The starting design is a nanobody of 123 residues, and its target is a type II toxin-antitoxin system HicA family toxin from Dyadobacter frigoris. The nanobody has no well-defined position on the target at the outset. All structures and effects here come from computational prediction, not from measurement.

Target sequence: MMIPKNLTGQDLIKRLAQFGYVAVRQNGSHIRIRTNRNGAHSETIPNHKPLREGTVNKILKSIADHLEISKLYLEKLLFNN

Starting nanobody: QVQLVESGGGLVQAGGSLRLSCAASGASFEIIAMTWFRQAPGKEREFVAAVLWSTGTTTYLPSVKGRFTISRDNAKNTVYLQMSSLKPEDTAVYYCGGLLLDLSNGNRIKAYWGQGTQVTVSS

Co-folded model of the target and the binder:
């Protein structure tokens, strides 16, 4: 399992910044992020910990699809050993 | 246009070492990440190691961790894979992959692949 335990929404957003994602607003416990790299794409990140693994997987699948790489490759880039 | 060119493959005895190189060339790009993959005959392409260009953060396939080291030379747009304690099961074509930002075309991210370099480890 590559996804760190206790991964927070803020931690995930920090890692996604490498792909041009920045927070654009926050509504309570959720943060909206957006990138213009490879076209416009937005996601909503729950800002609580730990993030549920299923939620993280769905977000990463969406981002990987936008970046046109596999979800596994994205995970390798985001989460070091 | 961007090209990735691998070099450094060859035939080596088990327990030996090889150093692979991959240079990215072209105009108007920034490297986001460089990755080594490998593919043995009859097997699917396998991730080996990656380095994030801005931070130098590395990730390894568990079976090569401690034996292989990925590194980069930012000035030369070149990634290296130092392979040590080589085993026959490391025999494969090693491919360089790059995730690059195209600065001339809307900051689009695109994956590029090299042609591969053969590594053969004999017992």
């Amino acid at each position: 399992m590559m996804i760190p335990k206790n991964l927070t929404g803020q931690d995930l957003i920090k890692r996604l910044a490498q792909f041009g994602y920045v927070a654009v607003r926050q509504n309570g416990s959720h943060i909206r992020i957006r990138t213009n790299r490879n076209g416009a794409h937005s996601e909503t990140i729950p800002n609580h910990k730990p993030l549920r693994e299923g939620t993280v997987n769905k977000i990463l699948k969406s981002i990987a699809d936008h970046l046109e790489i596999s979800k596994l490759y994205l995970e390798k880039l985001l989460f070091n050993n | 246009q961007v090209q990735l060119v691998e070099s450094g493959g060859g035939l080596v005895q088990a327990g030996g070492s090889l150093r692979l190189s991959c240079a990215a060339s072209g105009a108007s790009f920034e490297i986001i990440a460089m990755t080594w993959f490998r593919q043995a005959p009859g097997k699917e392409r396998e991730f080996v190691a990656a380095v994030l260009w801005s931070t130098g953060t590395t990730t390894y396939l568990p079976s090569v961790k401690g034996r292989f080291t990925i590194s980069r030379d930012n000035a030369k747009n070149t990634v290296y894979l130092q392979m040590s304690s080589l085993k026959p099961e490391d025999t494969a074509v090693y491919y360089c992959g790059g995730l690059l930002l195209d600065l001339s075309n809307g900051n689009r991210i695109k994956a590029y692949w090299g042609q591969g370099t053969q590594v053969t480890v004999s017992s």

Residues are numbered sequentially along each chain, not by an antibody scheme. Each mutant is made from, and compared with, the best design so far, called the parent.

## Mutant 1

With N to G at position 107 in CDR3, binding is presumably reduced. Glycine makes a loop more flexible, but neither version docks reliably, so no contact accounts for the drop. The parent stays.

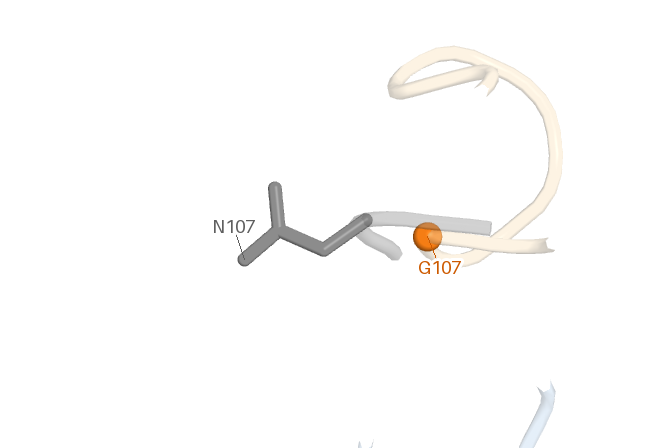
N to G at 107, with no target residue near enough to draw; close-ups show old side chains in gray, new ones in orange and target residues in blue. Here and below, any dashes link polar atoms that lie close in one sampled model; only those that persist from model to model count as bonds in the text.

## Mutant 2

R to Q at position 108 is predicted to render the binder less potent. This removes a positive charge from CDR3 and leaves the placement uncertain. The arginine is kept.

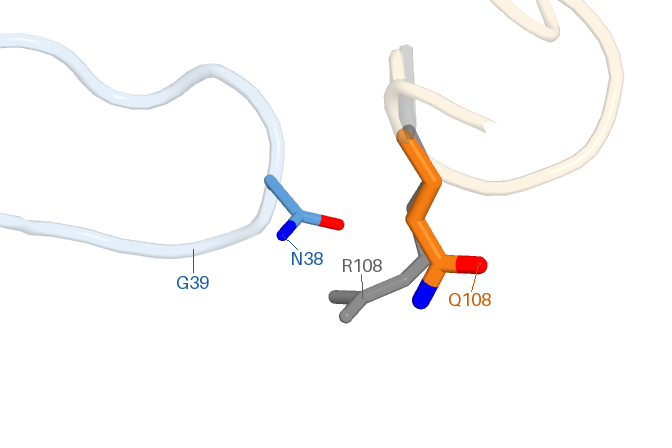
R to Q at 108, with target N38 and G39.

## Mutant 3

Predicted affinity for L to R at position 101 goes down. Trading a hydrophobic CDR3 side chain for a charged one yields no dependable pose, and the leucine remains.

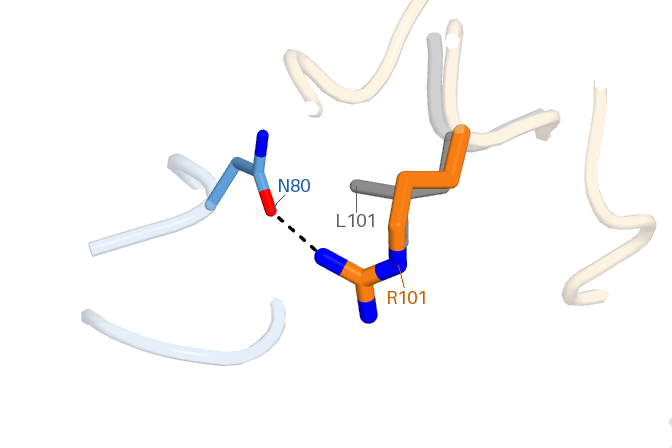
L to R at 101, with target N80 and the old binder overlaid on the new pose.

## Mutant 4

With R to D at position 108, predicted binding is weakened. Reversing the charge, like removing it, fails to settle the nanobody on the target. The parent is unchanged.

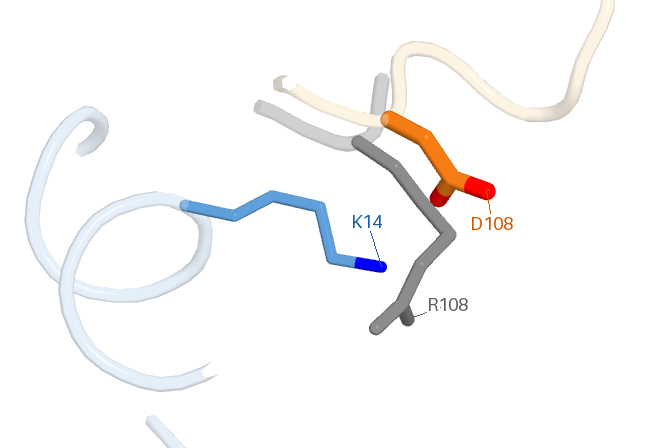
R to D at 108, with target K14 and the old binder overlaid on the new pose.

## Mutant 5

L to H at position 52 and R to Q at position 108 together make the binder less potent in the model. The glutamine is already unfavorable alone, and a more polar residue in CDR2 does not rescue it. Docking remains uncertain, and neither mutation is kept.

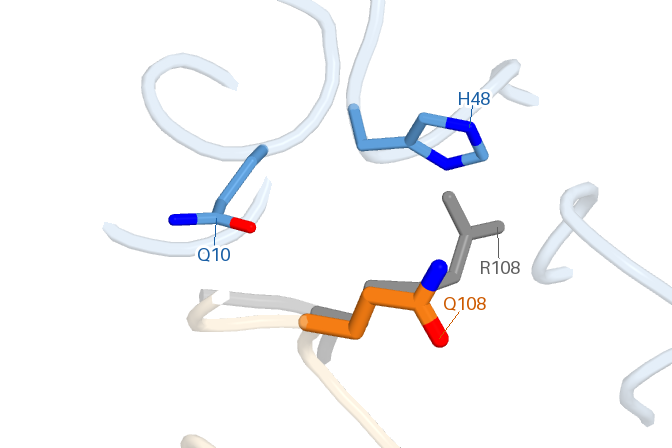
R to Q at 108, with target Q10 and H48 and the old binder overlaid on the new pose.

## Mutant 6

Predicted affinity for S to G at position 54 stays about the same. Removing this small CDR2 side chain leaves the pose unresolved, and the starting design remains the parent.

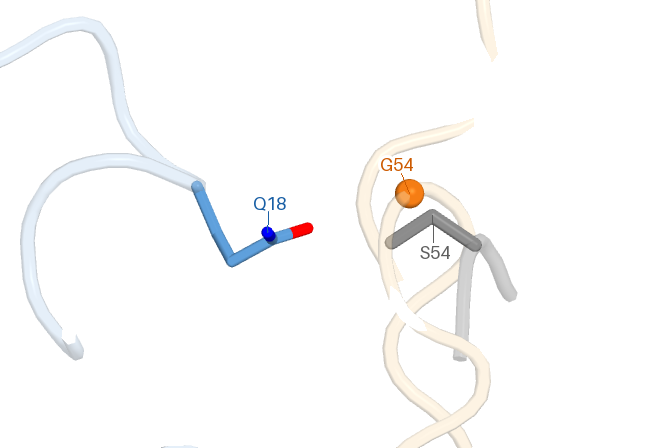
S to G at 54, with target Q18.

## Mutant 7

With N to L at position 107, predicted binding is greatly enhanced. The nanobody now takes a defined position, with the backbone of its L107 hydrogen bonded to the backbone of target N38. Asparagine and glycine have the same backbone groups, so the contact alone does not explain the gain. Leucine may favor a CDR3 shape that allows the pairing. This mutant becomes the parent.

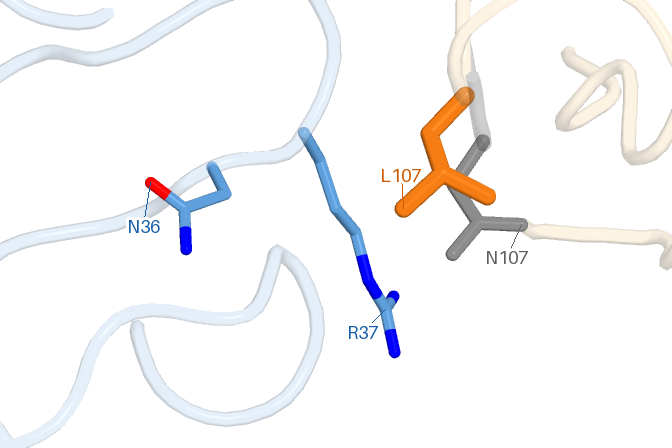
N to L at 107, with target N36 and R37.

## Mutant 8

L to H at position 52, T to I at position 59 and I to Q at position 109 render the binder far less potent by prediction. In the parent, L52 grazes target Q18 and L77, while T59 rests against target K76 and hydrogen bonds to its backbone. Binder I109 lies against target N38 and bonds to it through its own main chain.

The mutant loses its defined pose. Isoleucine lacks threonine's hydroxyl, and the other mutations make hydrophobic positions polar, so any of them could be responsible. None is kept.

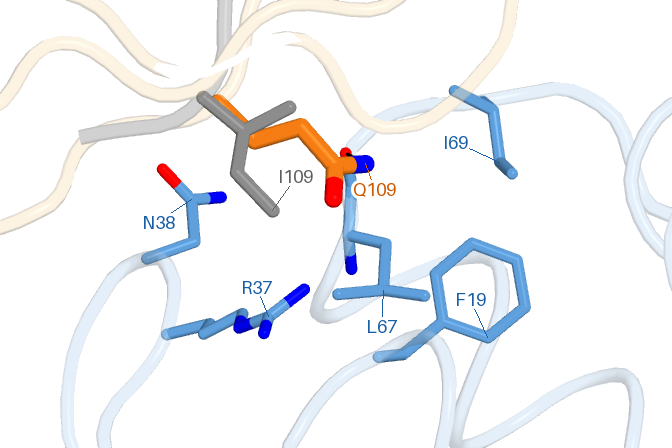
I to Q at 109, with target F19, R37, N38, L67 and I69.

## Mutant 9

Predicted affinity for L to M at position 52 with K to R at position 110 goes up. Where leucine only brushes the target, methionine packs against its Q18, F19 and L77. A longer, flexible, nonpolar side chain plausibly fits this largely hydrophobic helical surface better. Neither residue at binder position 110 makes a lasting contact, so methionine is the likelier cause, though it is not tested alone. Both mutations pass into the new parent.

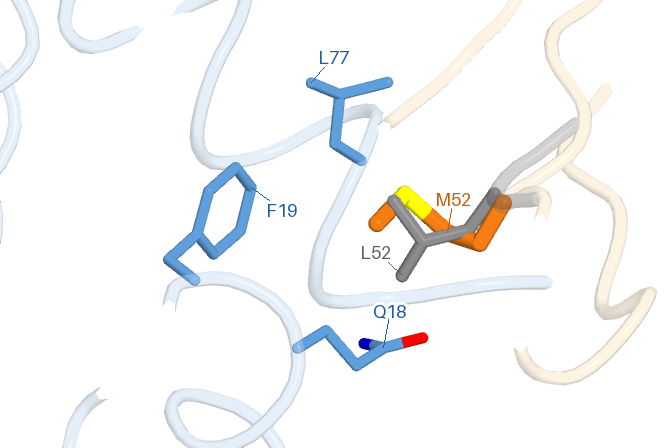
L to M at 52, with target Q18, F19 and L77.

## Mutant 10

With A to G at position 33, T to E at position 59 and L to I at position 101, binding is presumably much reduced. The parent's A33, in CDR1, touches target L77, and its L101 lies against target R37. Its T59 bonds to the backbone of target K76 and packs against K76 and N80. Glycine removes a methyl group, glutamate replaces a hydroxyl with a charge, and isoleucine moves a branch point. The pose is lost, the blame cannot be divided, and the parent stays.

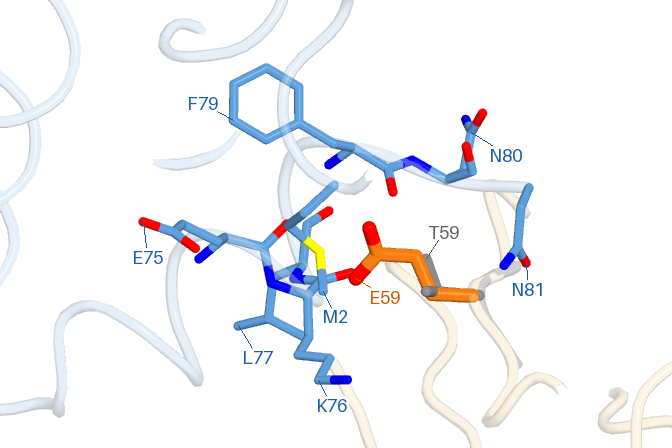
T to E at 59, with target residues including K76, N80 and N81 and the mutant overlaid on the earlier pose.

## Mutant 11

A to W at position 33 with T to N at position 58 is expected to make the binder far less potent. Tryptophan may be too large for the space alanine occupies against target L77. Binder T58 pairs backbone to backbone with target N81, which asparagine could also do in principle. The mutant has no reliable pose and is discarded.

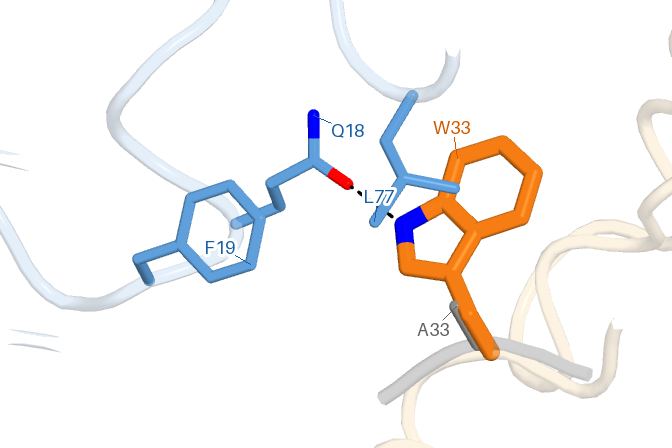
A to W at 33, with target Q18, F19 and L77.

## Mutant 12

Predicted affinity for A to G at position 50, L to A at position 107 and I to T at position 109 falls steeply. All of these remove nonpolar bulk: binder A50 lightly touches target L77, while L107 and I109 hold CDR3 against target N38. The defined pose disappears, and the parent is retained.

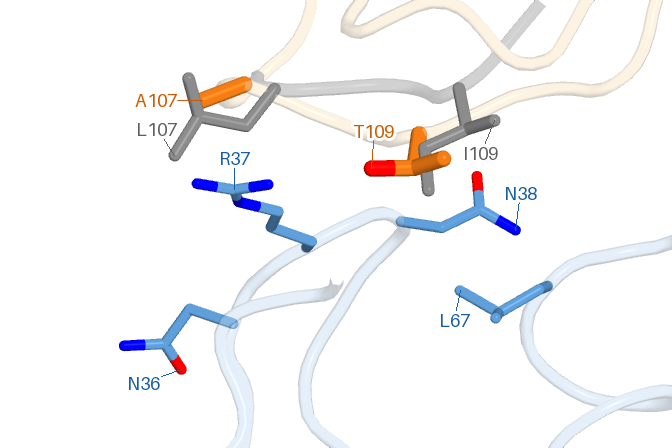
I to T at 109 and L to A at 107, with target N36, R37, N38 and L67.

## Mutant 13

With L to A at position 107 alone, predicted binding is greatly reduced. The pose is lost, and with it the backbone bond to target N38. This mutation could therefore suffice to explain the previous result. Since alanine is also nonpolar, leucine's size appears to matter. L107 stays.

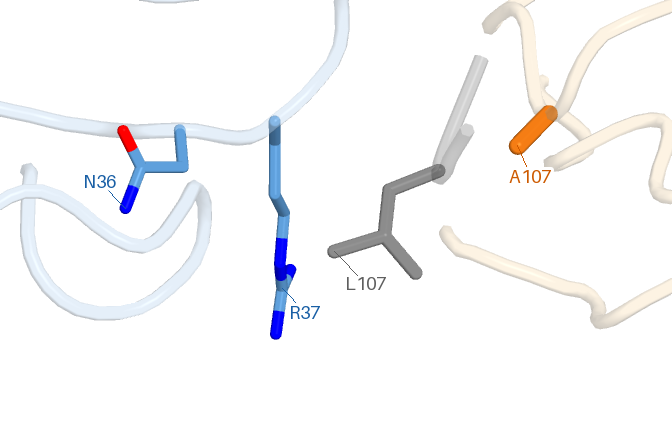
L to A at 107, with target N36 and R37.

## Mutant 14

M to R at position 52, T to D at position 57 and L to N at position 107 leave the binder far less potent in the model. Arginine puts a charge where methionine meets target F19 and L77, and aspartate replaces a threonine resting on target N80. Asparagine at 107 undoes the mutation that first gave a defined pose, making it a strong suspect. Docking is again uncertain, and the parent stands.

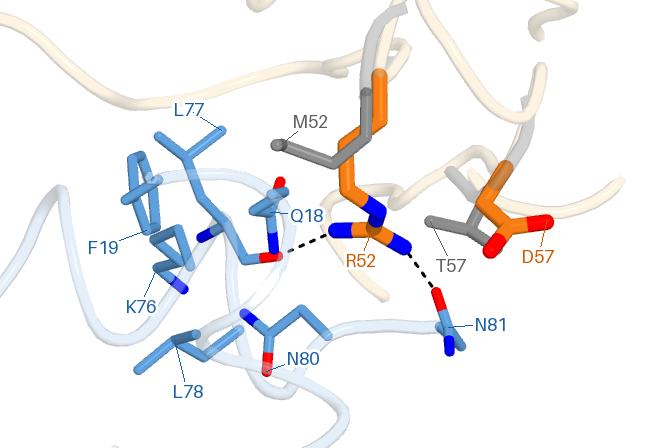
M to R at 52 and T to D at 57, with target residues including Q18, F19, L77 and N80.

## Mutant 15

Predicted affinity for T to D at position 57, L to F at position 100 and D to S at position 102 rises. Binder D57 packs against target N80 as threonine does, while CDR3 positions 100 and 102 make no persistent contact before or after.

Elsewhere, binder T59 gains a hydrogen bond to target N80 and I109 gains packing against target R37, while binder R108 loses its bond to the backbone of target N38. The benefit may come from a small resettling of the loops, but no single mutation can be credited. All three enter the new parent.

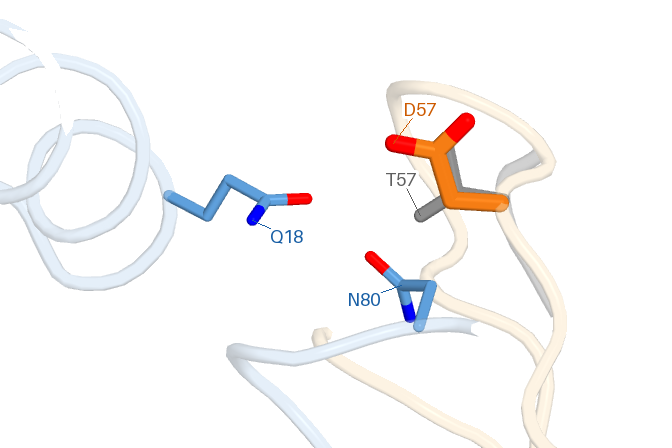
T to D at 57, with target Q18 and N80.

## Mutant 16

With E to S at position 30, S to I at position 54 and T to G at position 55, binding is presumably much weaker. Binder position 30 has no stable contact either way, and position 54 still only skims target Q18. Glycine, however, cannot keep the hydrogen bond from binder T55 to target Q18, and the bond from binder T59 to target N80 also disappears. These losses plausibly explain the decline. The parent stays.

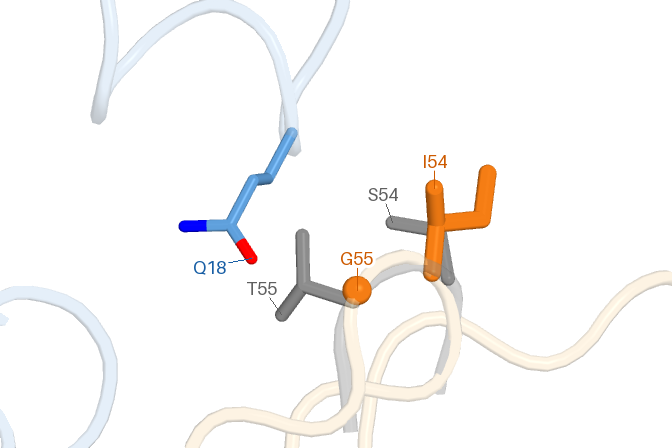
T to G at 55 and S to I at 54, with target Q18.

## Mutant 17

T to A at position 35 is predicted to render the binder far less potent. This CDR1 threonine both packs against target Y73 and hydrogen bonds to it. Alanine has no hydroxyl and less bulk, and the pose is lost, suggesting that T35 is an anchor. It is retained.

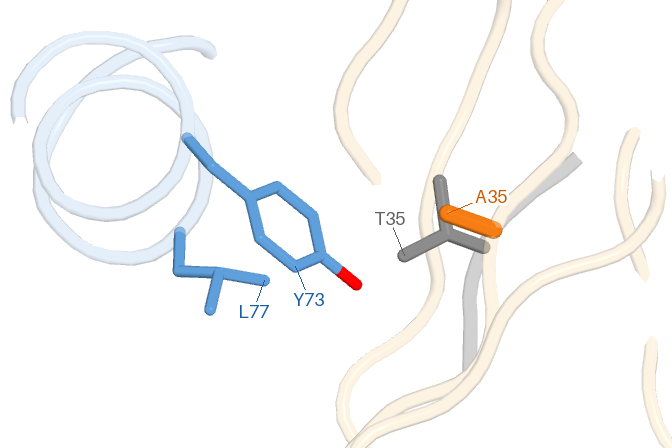
T to A at 35, with target Y73 and L77.

## Mutant 18

Predicted affinity for I to F at position 32 drops sharply. The parent's isoleucine, in CDR1, sits against target F19. Phenylalanine is also hydrophobic, yet gives no reliable pose, probably because its rigid ring does not fit. The isoleucine is kept.

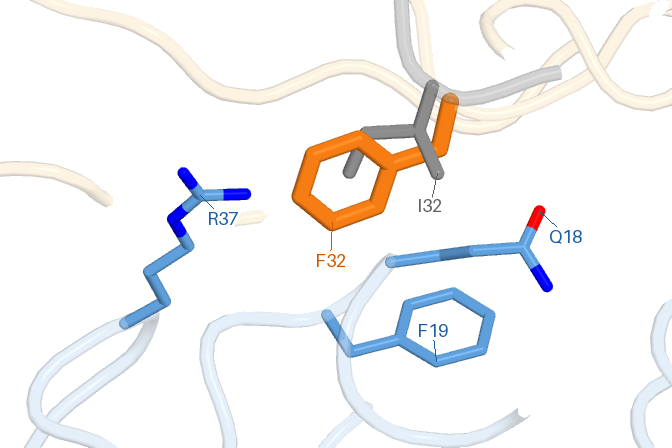
I to F at 32, with target Q18, F19 and R37.

## Mutant 19

With I to V at position 32, T to V at position 59 and I to V at position 109, predicted binding is greatly reduced. Binder V32 still meets target F19, and V109 keeps its contacts with target R37 and N38. V59 resembles threonine in shape but lacks the hydroxyl. It gives up the bonds to target K76 and N80 and rests on N81 instead. A new bond from binder D57 to target N80 does not compensate. The missing hydroxyl is the likeliest cause, though the shorter side chains at 32 and 109 may contribute. The parent stays.

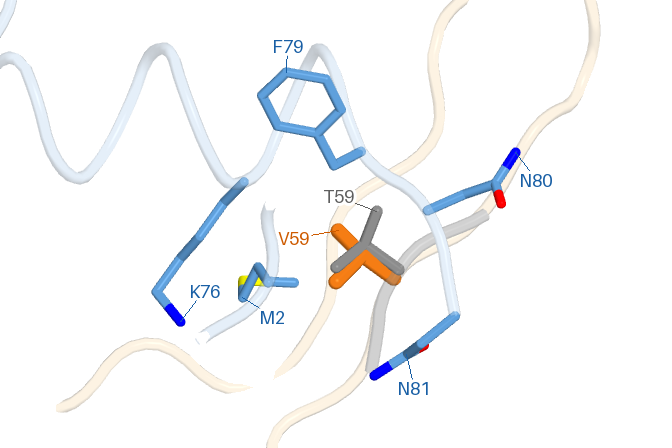
T to V at 59, with target M2, K76, F79, N80 and N81.

## What the target favors

The best design is mutant 15, which differs from the start at M52, D57, F100, S102, L107 and R110. It has a well-defined modelled interface and far higher predicted affinity.

Final nanobody: QVQLVESGGGLVQAGGSLRLSCAASGASFEIIAMTWFRQAPGKEREFVAAVMWSTGDTTYLPSVKGRFTISRDNAKNTVYLQMSSLKPEDTAVYYCGGLFLSLSNGLRIRAYWGQGTQVTVSS

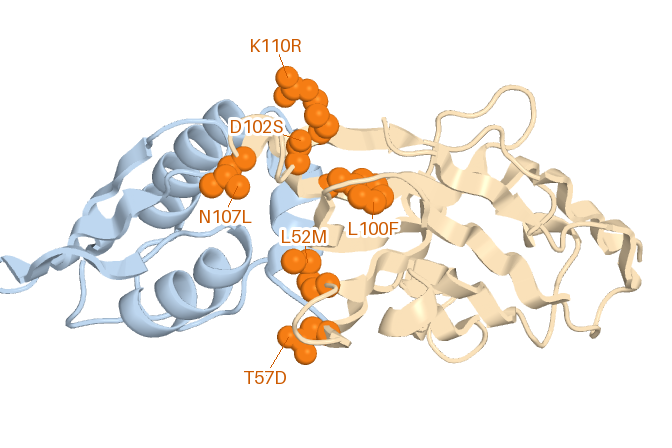
The final complex, with the target in pale blue, the binder in pale orange and side chains that differ from the start as orange spheres.

On the target's helical surface, the predictions favor closely fitted nonpolar side chains: binder I32 against F19, a small A33 against L77, and a flexible M52 across Q18, F19 and L77. Binder F47 and L99 add packing against target K76 and I69.

They also favor small hydroxyl side chains, with binder T35 bonding to target Y73, T55 to Q18, and T59 to N80 and the K76 backbone. Binder D57 rests on target N80, while T58, Y60 and K65 hold the target's terminal N81.

At the target's R37 and N38 loop, the preference is for large aliphatic residues in CDR3. Binder L107 and I109 hydrogen bond to N38 through their backbones, and L101 and I109 pack against R37.

Single mutations argue against alanine, glycine or asparagine at binder position 107, an aromatic ring at 32, and loss of the threonine at 35. Combined mutations suggest, less firmly, avoiding bulk at 33, polar or charged residues at 52, and loss of the hydroxyl at 55 or 59.